# Mutational analysis of a nanobody designed against archaeal ribosomal protein uS8

Target, archaeal small ribosomal subunit protein uS8: MQFDPLSDAFVRIFNAEQAGHYEVTVSPASKLLGNMLSIMQVSGYVGEYQQVEDGRGGSFRVELIGAINRCGVIKPRHSVRRTDFDKWESRYLPAQDFGLLILTTNQGIMNHHDAKKERVGGRLLAYIF

Starting nanobody (numbered sequentially, not by an antibody scheme): QVQLQESGGGLVQPGGSLRLSCAASGRTSSTDIMSWFRQAPGKEREFVAVAGRRGGITFYADSVQGRFTVSRDDAKNTVYLQMNSLKPEDTAVYYCAISVPDDDGELKPYWGQGTQVTVSS

Modelled complex:
Amino acid sequence: MQFDPLSDAFVRIFNAEQAGHYEVTVSPASKLLGNMLSIMQVSGYVGEYQQVEDGRGGSFRVELIGAINRCGVIKPRHSVRRTDFDKWESRYLPAQDFGLLILTTNQGIMNHHDAKKERVGGRLLAYIF
Amino acid sequence: QVQLQESGGGLVQPGGSLRLSCAASGRTSSTDIMSWFRQAPGKEREFVAVAGRRGGITFYADSVQGRFTVSRDDAKNTVYLQMNSLKPEDTAVYYCAISVPDDDGELKPYWGQGTQVTVSS
């Protein structure tokens, strides 16, 4: 059993989307996962999501809208310099301008388009397209 | 391992149409990413289109948006590229690709042999 909650959450999201389900519940409802879901929602990959109280840790109930071709975590969390995004895009995304890399930076969790604009690097967390 | 076979290329006049096909055989999955690339003489291989899996987002390069339509038939493991309103700058070898993520999510493409499309008077 893997003990990586973020990886488990992304696997559950992908499997549910692949199966054609309209929603999925992922846990625990960490701040990291919530920030990543917000990025995915704003970019049109998922619908509404709500934190569901379960007495401990919480869960996110995430609306699935059929927009995800694939998603997953990136291991290891590669360091990305602010000038090297094109290299990492080509490894994880099928085309320029299609899909997102999500990374942690010293300015917070953001997608790679925003990281380019802010001219910051960071560590890769996940891909979605 | 995956084997890809493109077909449907040829010579066509400007404004004409062609339909390319790419059949995949071997170990494939409906979640694999199937796409089209092209390479004009003296240029790097460039992206053309990616066929979204069931309901997933389909995406086109700006240069072909509105003129090309990609589709897939998962039952036949085949992806199609309908090319309309062809221009001389569309002249290239068109490659089908199937991209398979490894355990770390890095995409590993498998390429077909390519099919020549020539748009000329």

All structures and binding effects described here come from computation rather than measurement.

Variant 1. I33V is annotated as affinity-reducing in the prediction. In CDR1, the binder's I33 rests against target P94 and F129, whereas the valine variant cannot be placed reliably. Valine is one carbon smaller and may fill this hydrophobic patch less well. The starting design remains the parent sequence.

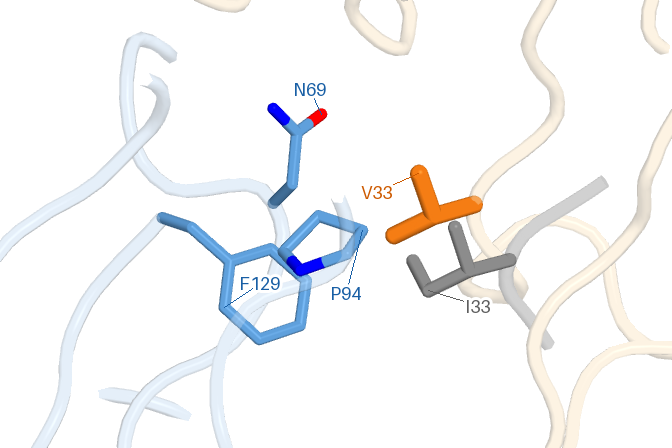
I33V with target N69, P94 and F129; the old side chain is gray, the new one orange and target residues blue. Throughout, dashed lines are the polar contacts of just the one model drawn; the text goes by what most predictions agree on, which may be fewer bonds.

Variant 2. The binder bearing R54F and G56L is predicted to stick to the target about as well as the parent sequence. Neither residue at CDR2 position 54 makes a lasting contact. Position 56 loses its backbone hydrogen bond to target G66, while binder R53 gains a salt bridge to target E17 and other CDR2 contacts rearrange. Gains and losses may cancel, and neither mutation is kept.

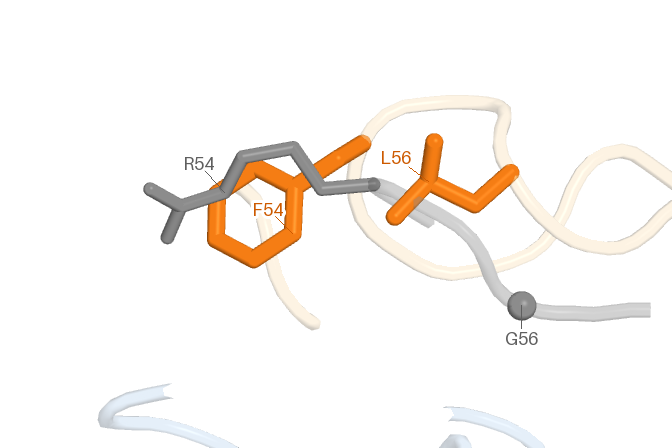
G56L and R54F, with the old binder overlaid on the new pose and no target residue near enough to draw.

Variant 3. As far as predicted binding goes, I57L with D104E is detrimental. In the parent sequence, I57 lies against target Y45, A67 and F98 and hydrogen-bonds through its backbone to target N69; D104 in CDR3 only grazes the target. The variant has no dependable pose. The richer contacts of I57 make its mutation the likelier cause, but the effects are not separated. Both are discarded.

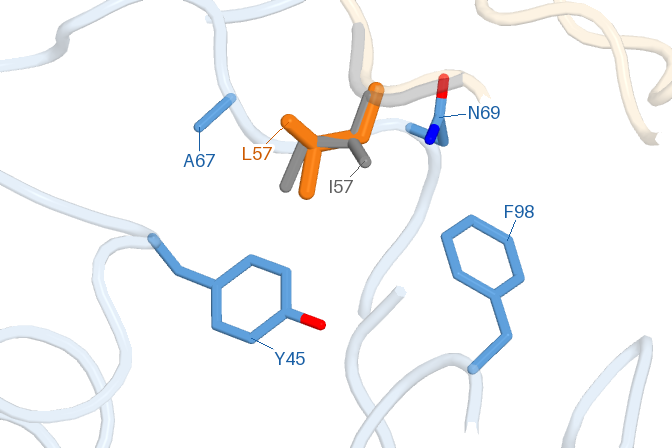
I57L with target Y45, A67, N69 and F98.

Variant 4. Carrying T31D and P109K, the binder forms a stronger predicted interaction than the parent sequence does. Binder P109 has no stable contact, whereas K109 hydrogen-bonds to the backbone of target P94, supplying a donor that proline lacks. Binder T31 brushes target F14, Q18 and R70, and D31 has no persistent partner in this model. The new bond is a plausible contributor, although neither mutation is tested alone. Both are carried forward.

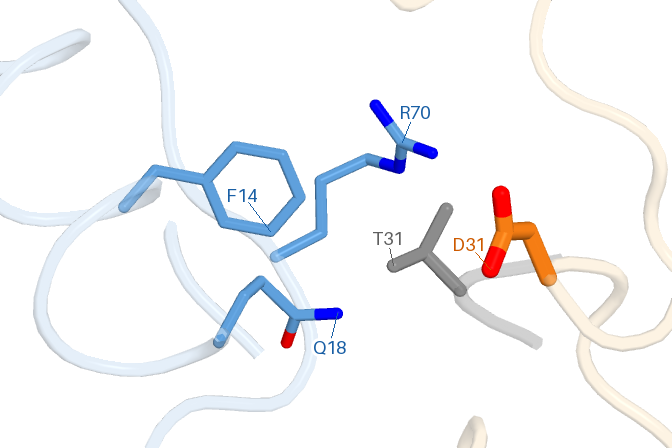
T31D with target F14, Q18 and R70.

Variant 5. Should S99E be adopted, the target is expected to be held far more weakly. The small S99 of CDR3 makes only glancing contact with target P94, and the glutamate variant yields no trustworthy complex. A long, charged side chain may not fit the space beside that proline. Serine stays.

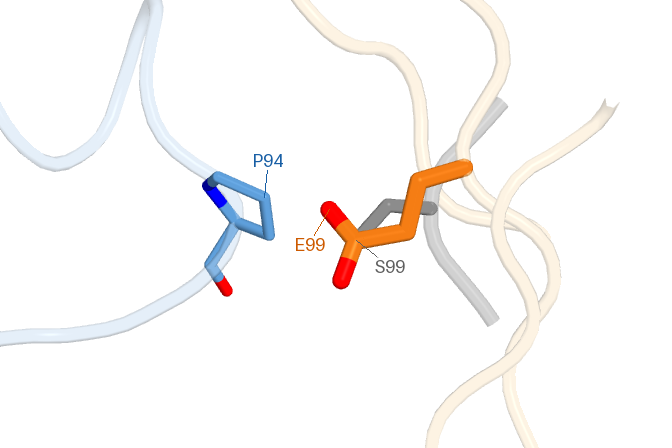
S99E with target P94.

Variant 6. The computed annotation for G56A with E106I is affinity-enhancing. Binder position 56 has no stable contact before or after. Binder I106 lies against target R91 and Y92, as glutamate does, and binder I57 gains contact with target I68. Isoleucine may better suit the tyrosine ring and the aliphatic stem of the arginine, but credit cannot be assigned from this pair. Both mutations enter the parent sequence.

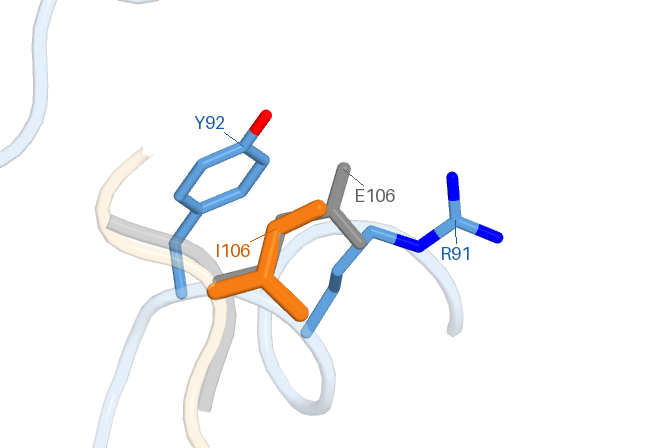
E106I with target R91 and Y92.

Variant 7. The binder bearing G52S is predicted to stick to the target less well than the parent sequence. Glycine only skims target N69, whereas serine hydrogen-bonds to it. However, N69 loses its contact with binder I33 and its bond to the backbone of binder R53. A bond between binder D31 and target Q18, present in the current parent sequence, also disappears. The hydroxyl seems to disrupt more than it adds, and glycine is retained.

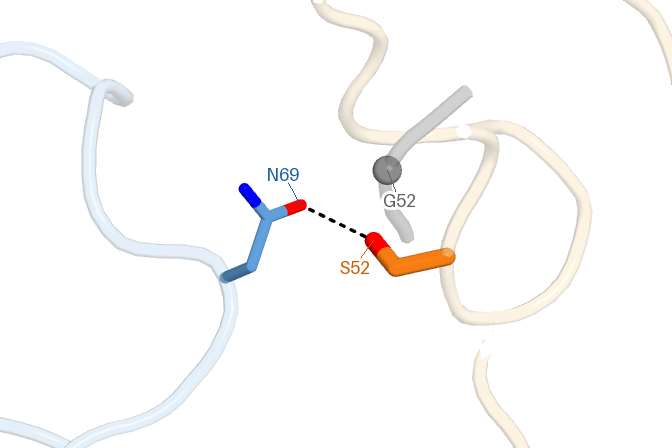
G52S with target N69.

Variant 8. For modelled binding, P101W is strongly detrimental. P101 in CDR3 sits against target R70, and with tryptophan the binder's placement becomes uncertain. The bulky indole probably cannot be accommodated here. The mutation is dropped.

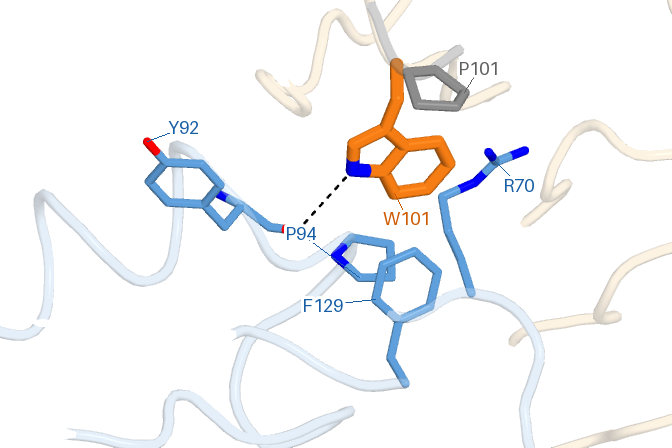
P101W with target R70, Y92, P94 and F129.

Variant 9. Carrying I106D, the binder forms a weaker computed interaction than the parent sequence does. Aspartate still touches target R91 and adds a salt bridge to it, but loses isoleucine's contact with target Y92. Covering the aromatic ring appears to be worth more than pairing charges, which carries a desolvation cost. Isoleucine stays.

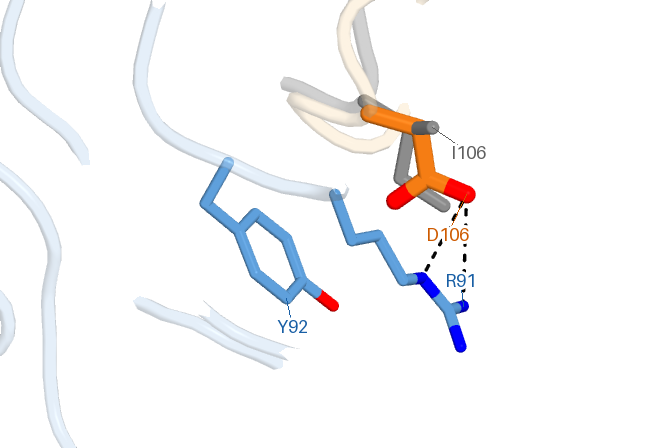
I106D with target R91 and Y92.

Variant 10. Should I33Y and K109Y be adopted, the target is predicted to be held more weakly. Binder I33 contacts target N69, P94 and F129, of which tyrosine keeps only F129. Binder Y109 lacks lysine's bond to the target P94 backbone and merely brushes that region. Binder D31 trades its bond to target Q18 for a salt bridge to target R70, and CDR2 loses contacts. Either mutation could be responsible, and neither is kept.

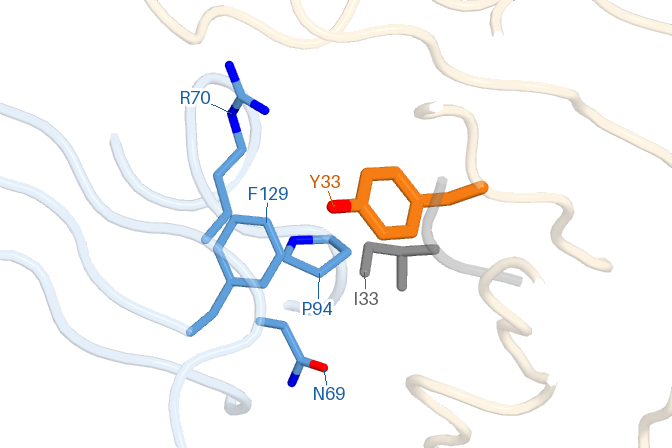
I33Y with target N69, R70, P94 and F129.

Variant 11. R53S with L107M is annotated as strongly affinity-reducing in the prediction. Binder R53 leans on target Q18 and N69 and bonds to N69 through its backbone; serine scarcely reaches either. Binder M107 preserves leucine's backbone bond to target R91 and its contacts with Y92 and F129, but not those with L93 and P94. Packing thins at two sites, so both may contribute. The parent sequence is unchanged.

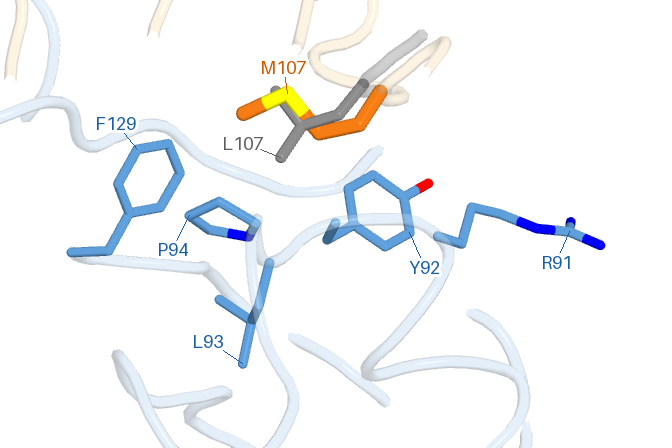
L107M with target R91, Y92, L93, P94 and F129.

Variant 12. The binder bearing G105N is expected to stick about as well as the parent sequence. This CDR3 glycine lightly touches target R91, Y92 and Y127, while asparagine hydrogen-bonds to target R70 and settles against Y127. The cost of desolvating the amide or restricting the loop may offset these additions. Glycine is retained.

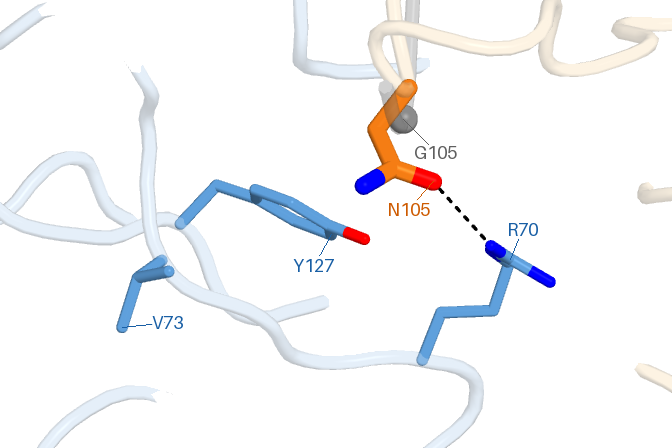
G105N with target R70, V73 and Y127.

Variant 13. As far as predicted binding goes, S99D is beneficial. Aspartate turns serine's marginal contact with target P94 into steady packing. Glutamate has the same charge and fares far worse in variant 5, albeit in an earlier parent sequence, which suggests that side-chain length is decisive here. S99D is carried forward.

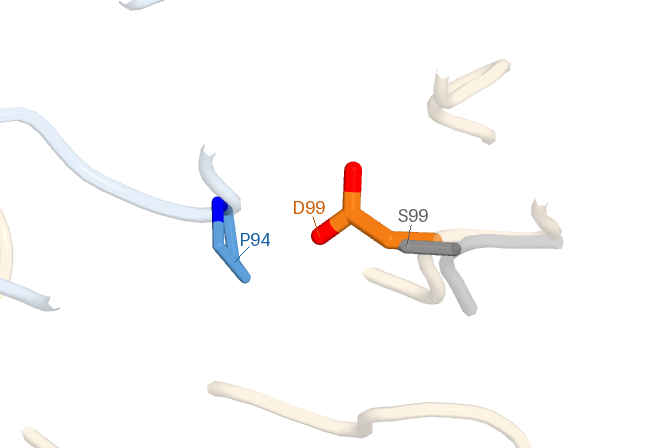
S99D with target P94.

Variant 14. Carrying I57V, the binder forms a modelled interaction that roughly matches that of the parent sequence. Isoleucine now lies along target G66, A67, I68 and N69, and valine keeps A67 and N69. A smaller β-branched side chain apparently suffices against this loop, but offers no advantage, so isoleucine stays.

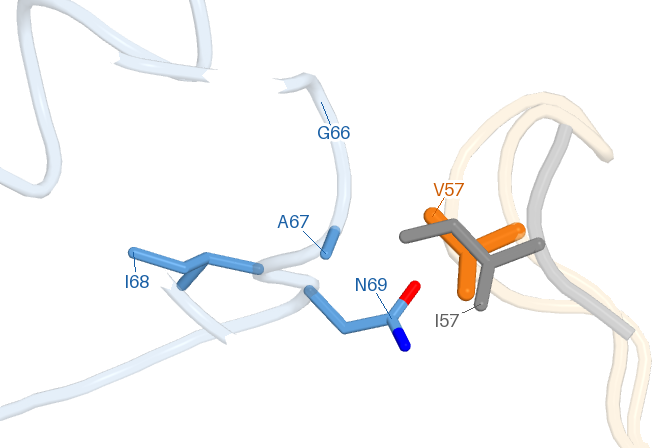
I57V with target G66, A67, I68 and N69.

Variant 15. Should D104P and G105W be adopted, the target is expected to be held much more weakly. Both original residues sit at the fringe of target Y92 and Y127, and no reliable binding mode emerges for the variant. Proline restricts the backbone and tryptophan adds bulk, so either could distort CDR3. Neither is retained.

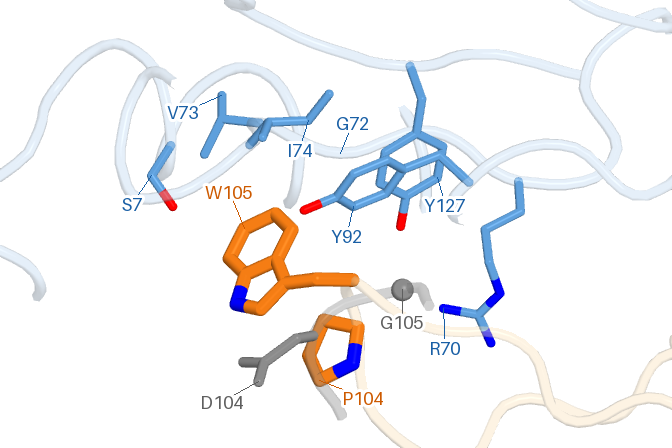
G105W and D104P with nearby target residues, including R70, V73, Y92 and Y127.

Variant 16. The computed annotation for I57R with K109Y is strongly affinity-reducing. Where binder I57 follows the target's G66–N69 stretch, R57 contacts target Y45, A67 and F98 and hydrogen-bonds to Y45 and the S43 backbone. Binder Y109 keeps the bond to the target P94 backbone this time, but binder I33 and D99 both lose their packing against P94. Those losses, or partial burial of arginine's charge, may matter, although the contacts do not readily explain so large a drop. Both mutations are discarded.

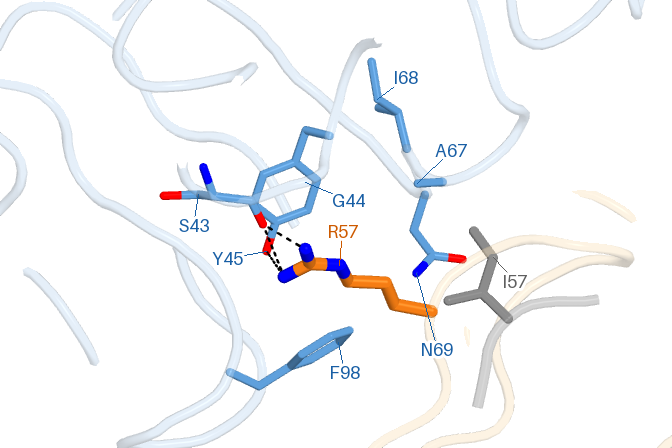
I57R with nearby target residues, including S43, Y45, A67, N69 and F98.

Variant 17. The binder bearing V50P is predicted to stick better than the parent sequence. Valine and proline both rest on target F98, so the differences lie elsewhere. Binder F47 gains contact with F98, binder D31 forms a salt bridge with target R70, and binder A56 makes a backbone hydrogen bond to target G66. Binder I57 gives up packing against target I68 and N69. Proline may reshape the base of CDR2 and seat the binder more favorably. V50P joins the parent sequence.

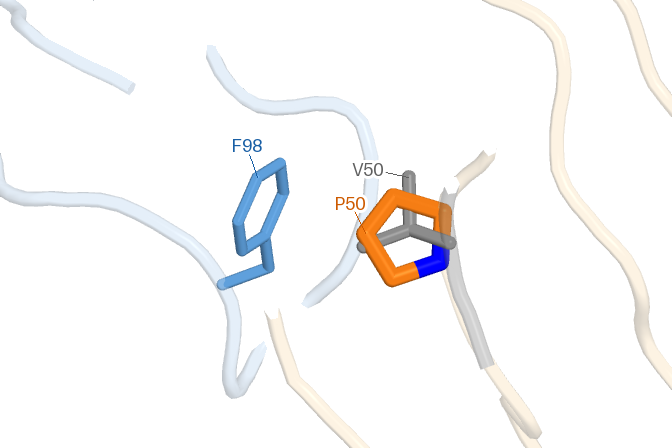
V50P with target F98.

Variant 18. For computed binding, P101Q is about neutral. Glutamine keeps proline's contact with target R70 and adds hydrogen bonds to target R70 and Y127. Meanwhile, binder D31 exchanges its salt bridge with R70 for a backbone hydrogen bond, so competition for this arginine may cancel the gain. Proline is retained, although it appears not to be essential.

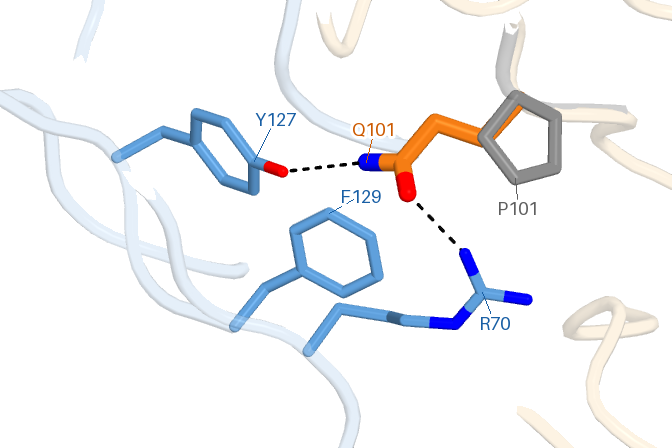
P101Q with target R70, Y127 and F129.

The best design overall is variant 17, which carries T31D, V50P, G56A, S99D, E106I and P109K. It is predicted to bind far better than the starting nanobody, and its interface is modelled with confidence.

Final sequence: QVQLQESGGGLVQPGGSLRLSCAASGRTSSDDIMSWFRQAPGKEREFVAPAGRRGAITFYADSVQGRFTVSRDDAKNTVYLQMNSLKPEDTAVYYCAIDVPDDDGILKKYWGQGTQVTVSS

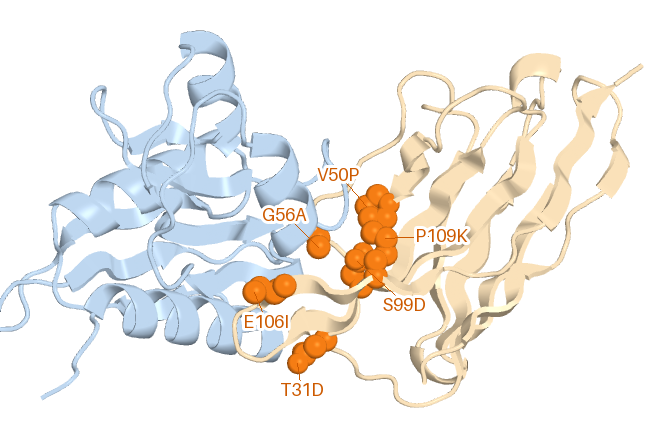
The final complex, with the target pale blue, the binder pale orange and side chains that differ from the start as orange spheres.

The predictions favor closely fitted side chains around target R91–P94 and F129: aliphatic residues at binder positions 33, 106 and 107, a short aspartate at 99, and possibly lysine at 109 to bond to the target backbone. Around target F98, they favor proline at binder position 50, alongside the aromatic F47 and F59, which are not varied. Along the target's G66–R70 stretch, the preferred binder has glycine at 52, arginine at 53, isoleucine or valine at 57, and proline or glutamine at 101. CDR2 supplies backbone hydrogen bonds there, and binder D31 pairs with target Q18 and R70. The preferences at binder positions 31, 53, 107 and 109 rest only on paired mutations.

The predictions disfavor shortening binder I33, or placing serine at 52, glutamate at 99, tryptophan at 101 or aspartate at 106. Pairs that include leucine or arginine at 57, or tryptophan at 105, also fare poorly. Above all, they argue against adding a hydrogen bond or salt bridge at the expense of existing packing against target Y92 and P94 or the binder's backbone bond to target N69.